# Side-chain swaps in a minibinder against a MaoC-like domain-containing protein

The target was a MaoC-like domain-containing protein from Pseudomonadota.

Target sequence: MRGEPFLLANAHEHIGENLGVSDWVFIDQVQVNVFGEVTRWRTPGHCDPDYAKKGPYGGTIIHGFHMMSLLSHFYRDVGLWPEDGQNPLNYGLDKVRVLKPVVIGDGVRLRSHISLLDVQDKGKGEYLMKTCHEIEVYDMPDRALYAEYLTYWFPRKEME

Starting binder sequence: MSWEEMYQLRRKLDEILFELADEVRESKDEKKKEKIRKIMKELEQEFLKILMKVIFEKWKEGQ

The two are predicted to dock like this:
Amino acid sequence: MRGEPFLLANAHEHIGENLGVSDWVFIDQVQVNVFGEVTRWRTPGHCDPDYAKKGPYGGTIIHGFHMMSLLSHFYRDVGLWPEDGQNPLNYGLDKVRVLKPVVIGDGVRLRSHISLLDVQDKGKGEYLMKTCHEIEVYDMPDRALYAEYLTYWFPRKEME
Amino acid sequence: MSWEEMYQLRRKLDEILFELADEVRESKDEKKKEKIRKIMKELEQEFLKILMKVIFEKWKEGQ
């Protein structure tokens, strides 16, 4: 896969293939508290370590939607941008499951395993791409999140 | 500071925080672990201060 140009026009030939694994991101309590503020979801199970250490998980947990919000970053980080497309929009999600609580502790390391599930030709050089993300937490055996992520791509204007 | 420069700063900070987190995970010296945890928290808080300054500067430029 790498070493060949990745094109929307022939992406259907790669359906089912692994597109790559992102680099790790580091998410700590400070970031979770900021996310809680901007989303208005500041419950103490996410945002108050002293409160949460007495709770069912022994510490605060990252918001499931926080992990979900990283999908665009993870895709950019994999580095397989189609050379014949531009200006992807977040179109939506088909299936998403938060698979387990993730305790923040001193900070969590997250990365995504990304594969191509589908590509639909929408005409005029526009494509709807569906990727699968499986979010890994460092040193944990099971995935924390599964997502089918939809991005809508437009053609590059210089293409002839 | 451009948004690309902020992105690169975040990536460098992540690399530093990964190394510090490994040290906390591997160390058996509880005093050392607690000192490192404080440093990690302070680094993230300083990044947030920088981010907020950039956000407000760009907002003022749009007026």

All structures and binding outcomes described here were predicted by computation, and none was measured in an assay.

## Round 1: L17W

The starting design served as the first template, the best design so far against which a variant was judged. L17W put tryptophan in place of a leucine on the binder's first helix that rested against target F26. Following this swap, the target was predicted to be bound worse than by the template, and leucine was kept.

The variant could not be placed on the target with confidence, so its contacts were unknown. The indole may have been too bulky for the space beside F26.

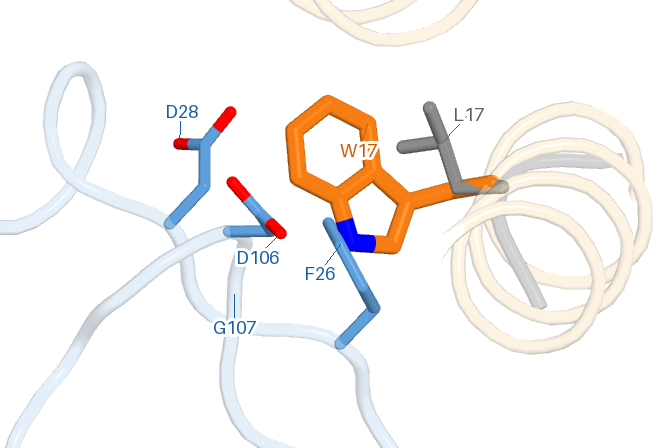
L17W laid onto the template's pose near target F26, D28, D106 and G107, with the old side chain gray, the new one orange and target residues blue. Throughout, dashed lines are the polar contacts of just the one model drawn; the text counts only contacts that most of the models share.

## Round 2: R10S and E44N

R10S shortened a first-helix arginine that only grazed target F26 and Q31. E44N replaced a second-helix glutamate that lay against target D28, V30 and Q31, hydrogen bonding to Q31 while holding its charge near the acidic D28. With both swaps, the complex was predicted to form less readily, and neither was retained.

No reliable arrangement of the complex emerged, so contacts could not explain the decline, and either swap could have caused it.

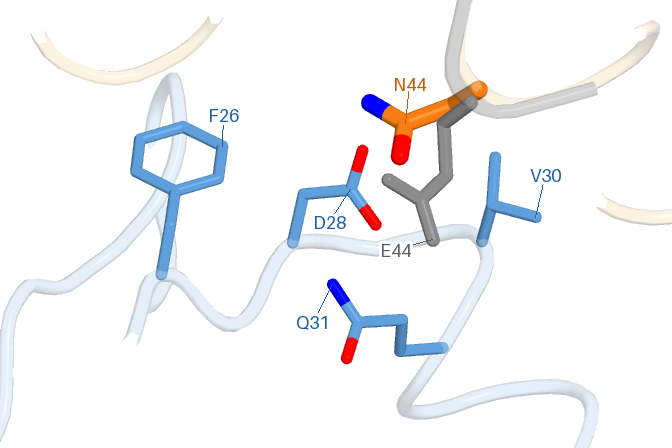
E44N laid onto the template's pose, with target F26, D28, V30 and Q31.

## Round 3: L17M

L17M exchanged the binder leucine beside target F26 for methionine. When this swap was applied, predicted binding went up, and the variant became the template.

M17 still lay against F26, while binder E44 lost its packing against target Q31. The contacts showed no obvious gain, but a flexible, unbranched side chain may have fitted the aromatic ring better than either leucine or tryptophan.

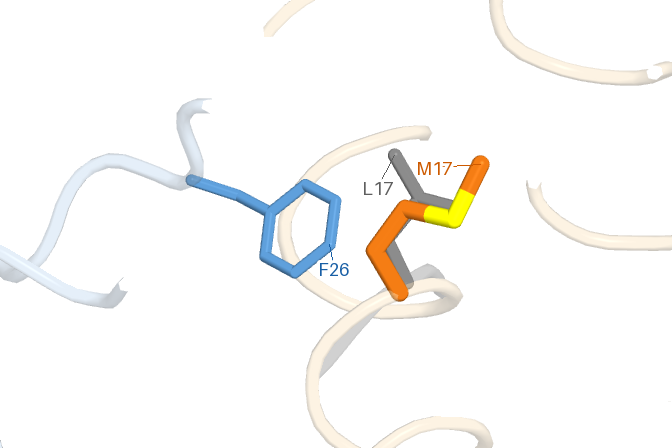
L17M beside target F26.

## Round 4: Q45I

On the second helix, Q45I replaced a glutamine in contact with target V30. Following the swap, the target was expected to be bound better than by the template, so I45 was carried forward.

The isoleucine also met V30. Elsewhere, binder E44 regained its packing against target Q31, and binder L48 lost contact with target V34. Valine offers no side-chain partner for an amide, so a hydrocarbon neighbour probably suited it better.

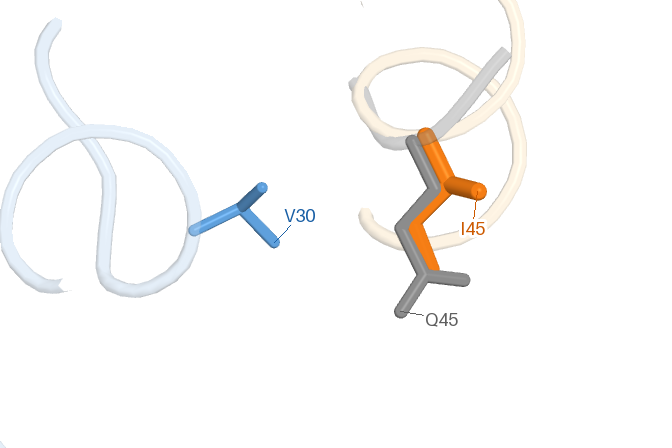
Q45I beside target V30.

## Round 5: F18D

F18D placed aspartate where a first-helix phenylalanine had spanned target W24, V25, F26 and R109. In the modelled complex, association was far less favourable after this swap, and the template kept F18.

D18 touched only R109, with which it made a hydrogen bond involving the backbone. Binder D14 also lost its packing against target F26 and its hydrogen bond to that residue's backbone. A small, charged group apparently could not replace a ring covering this largely nonpolar patch, and the disturbance seemed to spread one turn along the helix.

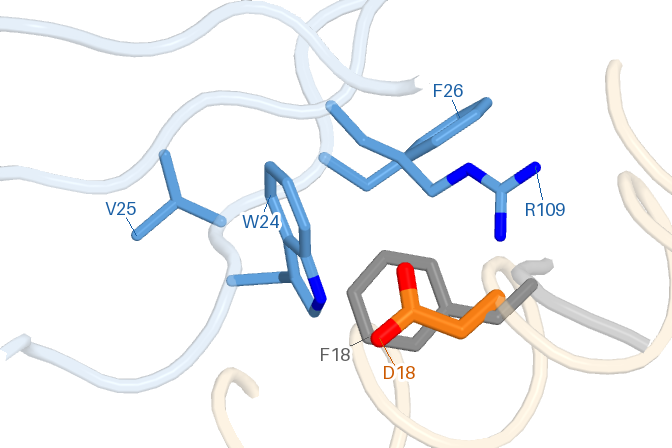
F18D with target W24, V25, F26 and R109.

## Round 6: R25K and E44S

R25K altered a first-helix arginine that leaned on target D139 and formed a salt bridge with it, but also sat near the positive target R109. E44S shortened the binder glutamate next to target D28, V30 and Q31. With the pair applied, computed binding rose, and both swaps entered the template.

K25 kept the salt bridge without crowding R109. S44 gave up Q31, stayed against V30 and hydrogen bonded to D28. Each swap thus removed a close approach of like charges, which plausibly helped, although their contributions could not be separated. Asparagine had also removed the charge at position 44, in a variant that fared worse, so either the particular side chain or the accompanying swap mattered.

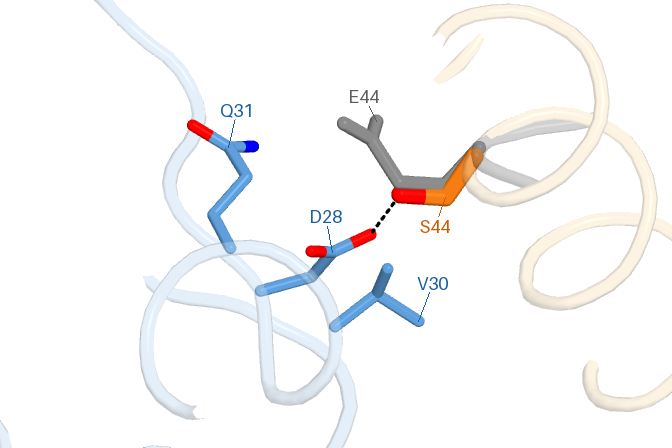
E44S with target D28, V30 and Q31.

## Round 7: R11K

R11K substituted lysine for a first-helix arginine that formed salt bridges with target D23 and D77. Following this swap, the target was predicted to be bound about as well as by the template, which stayed unchanged.

K11 made the same salt bridges, suggesting that nothing here required the guanidinium group of arginine.

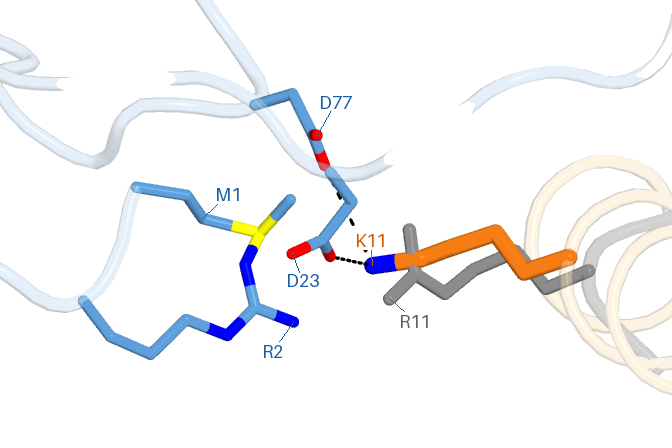
R11K with target M1, R2, D23 and D77.

## Round 8: M17W and D22Q

M17W enlarged the binder residue resting on target F26, and D22Q neutralised a first-helix aspartate that formed a salt bridge with target R109. When the binder underwent both swaps, its complex was predicted to form far less readily, and both were discarded.

W17 remained against F26, Q22 offered R109 a hydrogen bond in place of the ion pair, and binder D14 lost its hydrogen bond to the F26 backbone. Tryptophan had already been unfavourable alone in round 1, so its bulk was a likely contributor. Losing the charge pair may have added to the cost.

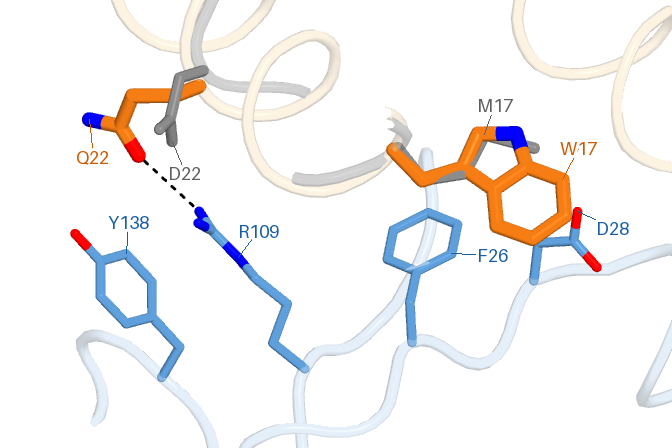
D22Q and M17W with target F26, D28, R109 and Y138.

## Round 9: R37Y

R37Y replaced a second-helix arginine that lay along target D106 and paired with its charge. With tyrosine there, predicted binding went down, and R37 was retained.

Y37 still touched D106 and hydrogen bonded to it, but binder I45 and L48 both lost contact with target V30. A neutral hydroxyl was probably a poor substitute for a cation, and accommodating the ring may have shifted the helix.

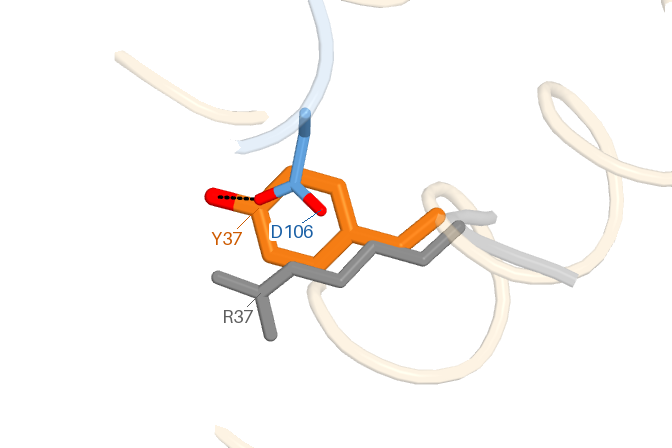
R37Y beside target D106.

## Round 10: R11E

R11E reversed the charge of the binder arginine that bridged target D23 and D77. Following the reversal, the target was expected to be bound about as well as before, and the template kept R11.

E11 lost both salt bridges and merely brushed target H73, while binder Y7 lost its contact with that histidine. Together with round 7, this implied that the bridges contributed little overall, perhaps because pairing the charges scarcely repaid the cost of stripping water from them.

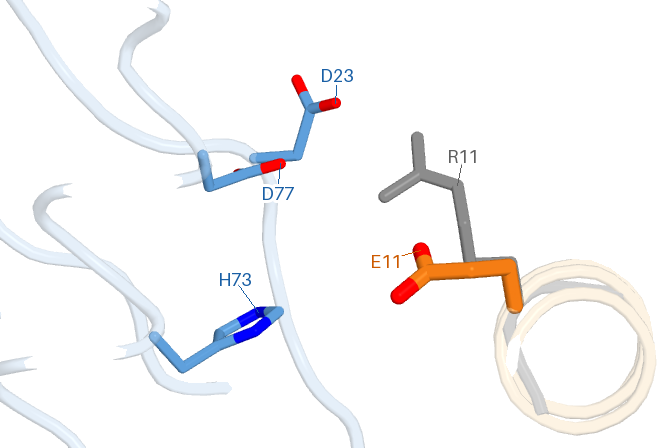
R11E with target D23, H73 and D77.

## Round 11: K41Y and F56K

Both swaps lay on the second helix. K41Y replaced a lysine that scarcely reached target V30, and F56K a phenylalanine with no persistent target contact. With these changes, the complex was predicted to form more readily, and the variant became the template.

Y41 settled against V30, whereas K56 had no lasting partner on the target. Fuller coverage of the valine was the more visible explanation, but a benefit from a polar residue at position 56 could not be excluded, since neither swap was tried alone.

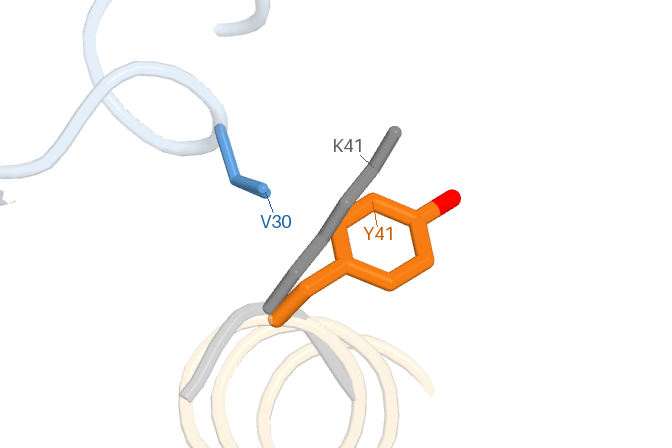
K41Y beside target V30.

## Round 12: E4R and L48F

E4R reversed the charge of a first-helix glutamate paired with target R76, and L48F enlarged a second-helix leucine that now touched target V30 and V34. When both were applied, computed binding stayed roughly flat, and neither was adopted.

R4 found no stable contact, and binder Y7 came away from target H73 and R76. F48 kept the leucine's partners and added target Q31. A gain at one site may have offset a loss at the other, or both changes may have mattered little.

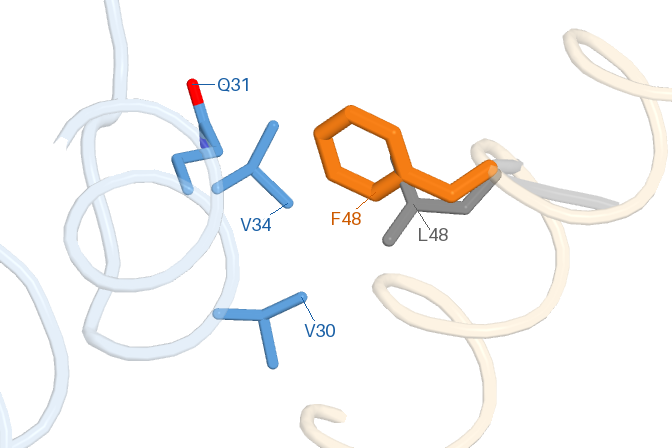
L48F with target V30, Q31 and V34.

## Round 13: R10W

R10W introduced tryptophan in place of a binder arginine that made only glancing contact with target Q31. Following this swap, the target was predicted to be bound worse than by the template, so R10 remained.

W10 lay against Q31, and binder Y7 gained a hydrogen bond to target D77, but binder L48 lost target V30 and V34. The large ring may have made its contact at the expense of more useful nonpolar packing on the second helix.

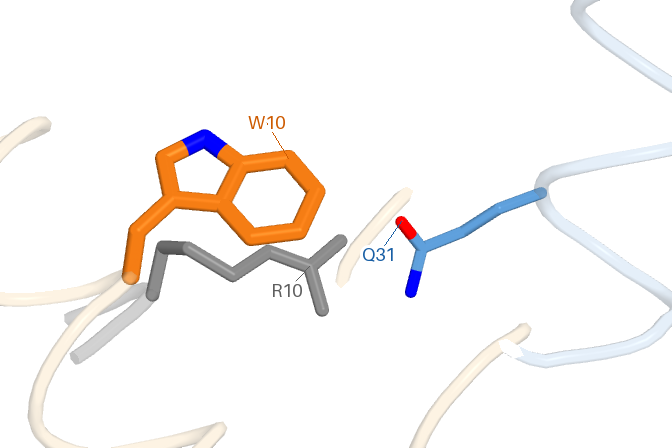
R10W beside target Q31.

## Round 14: R10K and D22Y

R10K changed the same arginine near target Q31 to lysine, while D22Y removed the binder carboxylate paired with target R109. After both swaps, the complex was expected to form less readily, and the template was left as it stood.

K10 only skimmed target F26 and Q31, Y22 made no consistent contact, and binder A21 came to rest on F26. Loss of the R109 salt bridge was the likelier cause, in keeping with round 8, although position 22 was not changed alone in either case.

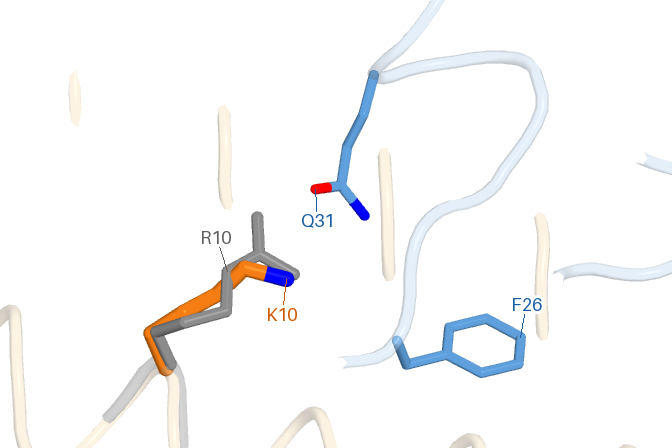
R10K with target F26 and Q31.

## Round 15: R37K

R37K put lysine in place of the binder arginine paired with target D106. With this swap applied, predicted binding was essentially level, and the template retained arginine.

K37 preserved both the packing and the salt bridge. Set beside the tyrosine of round 9, this suggested that the position needed a flexible, positive side chain and that either basic residue would serve.

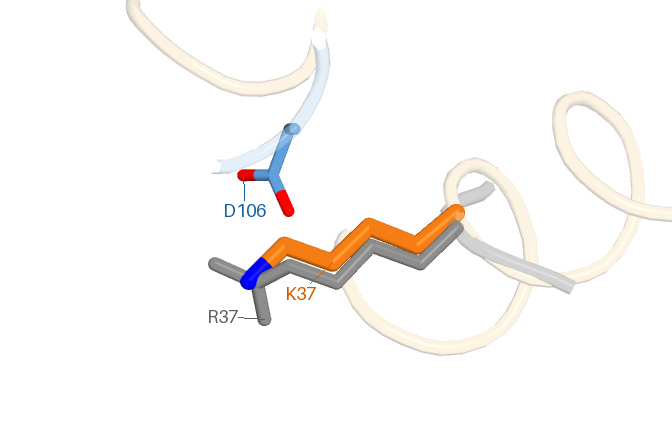
R37K beside target D106.

## Round 16: D14N and A21Y

On the first helix, D14N altered an aspartate that touched target V25 and F26 and hydrogen bonded to the F26 backbone. A21Y enlarged an alanine at the fringe of target F26 and R109. Following the pair, the target was predicted to be bound worse than by the template, and both swaps were dropped.

N14 kept contact with F26 but lost V25 and the hydrogen bond. Y21 reached target F26 and D106, while binder L48 lost target V34. The amide may have been a weaker hydrogen bond acceptor than the carboxylate, or the tyrosine may have wedged the partners apart.

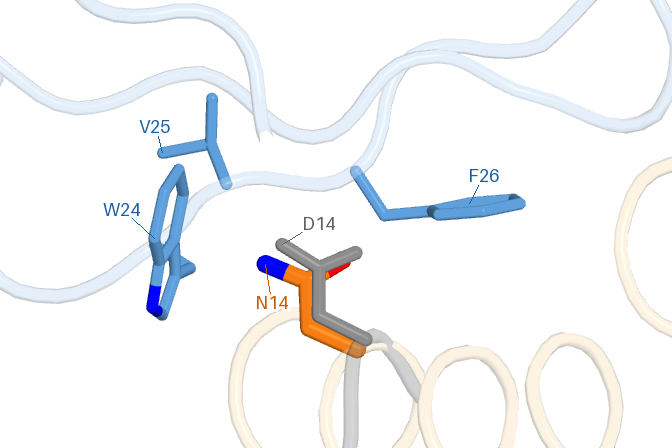
D14N with target W24, V25 and F26.

## The design carrying L17M, R25K, K41Y, E44S, Q45I and F56K

The best design overall was the template established in round 11. It was predicted to bind far better than the starting design, and its interface was modelled with confidence.

Final binder sequence: MSWEEMYQLRRKLDEIMFELADEVKESKDEKKKEKIRKIMYELSIEFLKILMKVIKEKWKEGQ

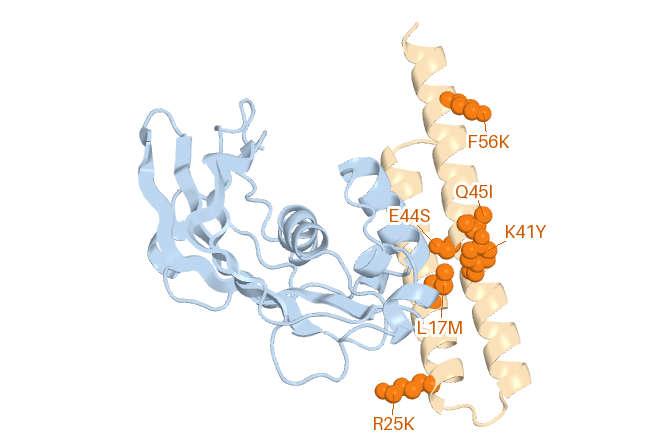
The whole final complex, with the target pale blue, the binder pale orange and the side chains that differ from the start as orange spheres.

The predictions favoured a binder that covered two largely nonpolar patches. At target W24 to F26, they preferred aromatic F18 and flexible M17 on the binder, with M40 alongside and D14 bonded to the target backbone. Around target V30 and V34, they preferred hydrophobic I45, accompanied in the best design by binder Y41 and L48 and by a small, neutral S44 facing target D28.

Among the charged positions, they favoured arginine or lysine at binder position 37 opposite target D106 and, less certainly, aspartate at 22 opposite target R109 and lysine at 25 opposite target D139. Binder position 11 tolerated either charge. The changes to avoid on the binder were aspartate at 18, tryptophan at 10 or 17 and tyrosine at 37. On the evidence of paired swaps, the predictions also argued against removing the acids at 14 and 22, or placing like charges beside target D28 and R109.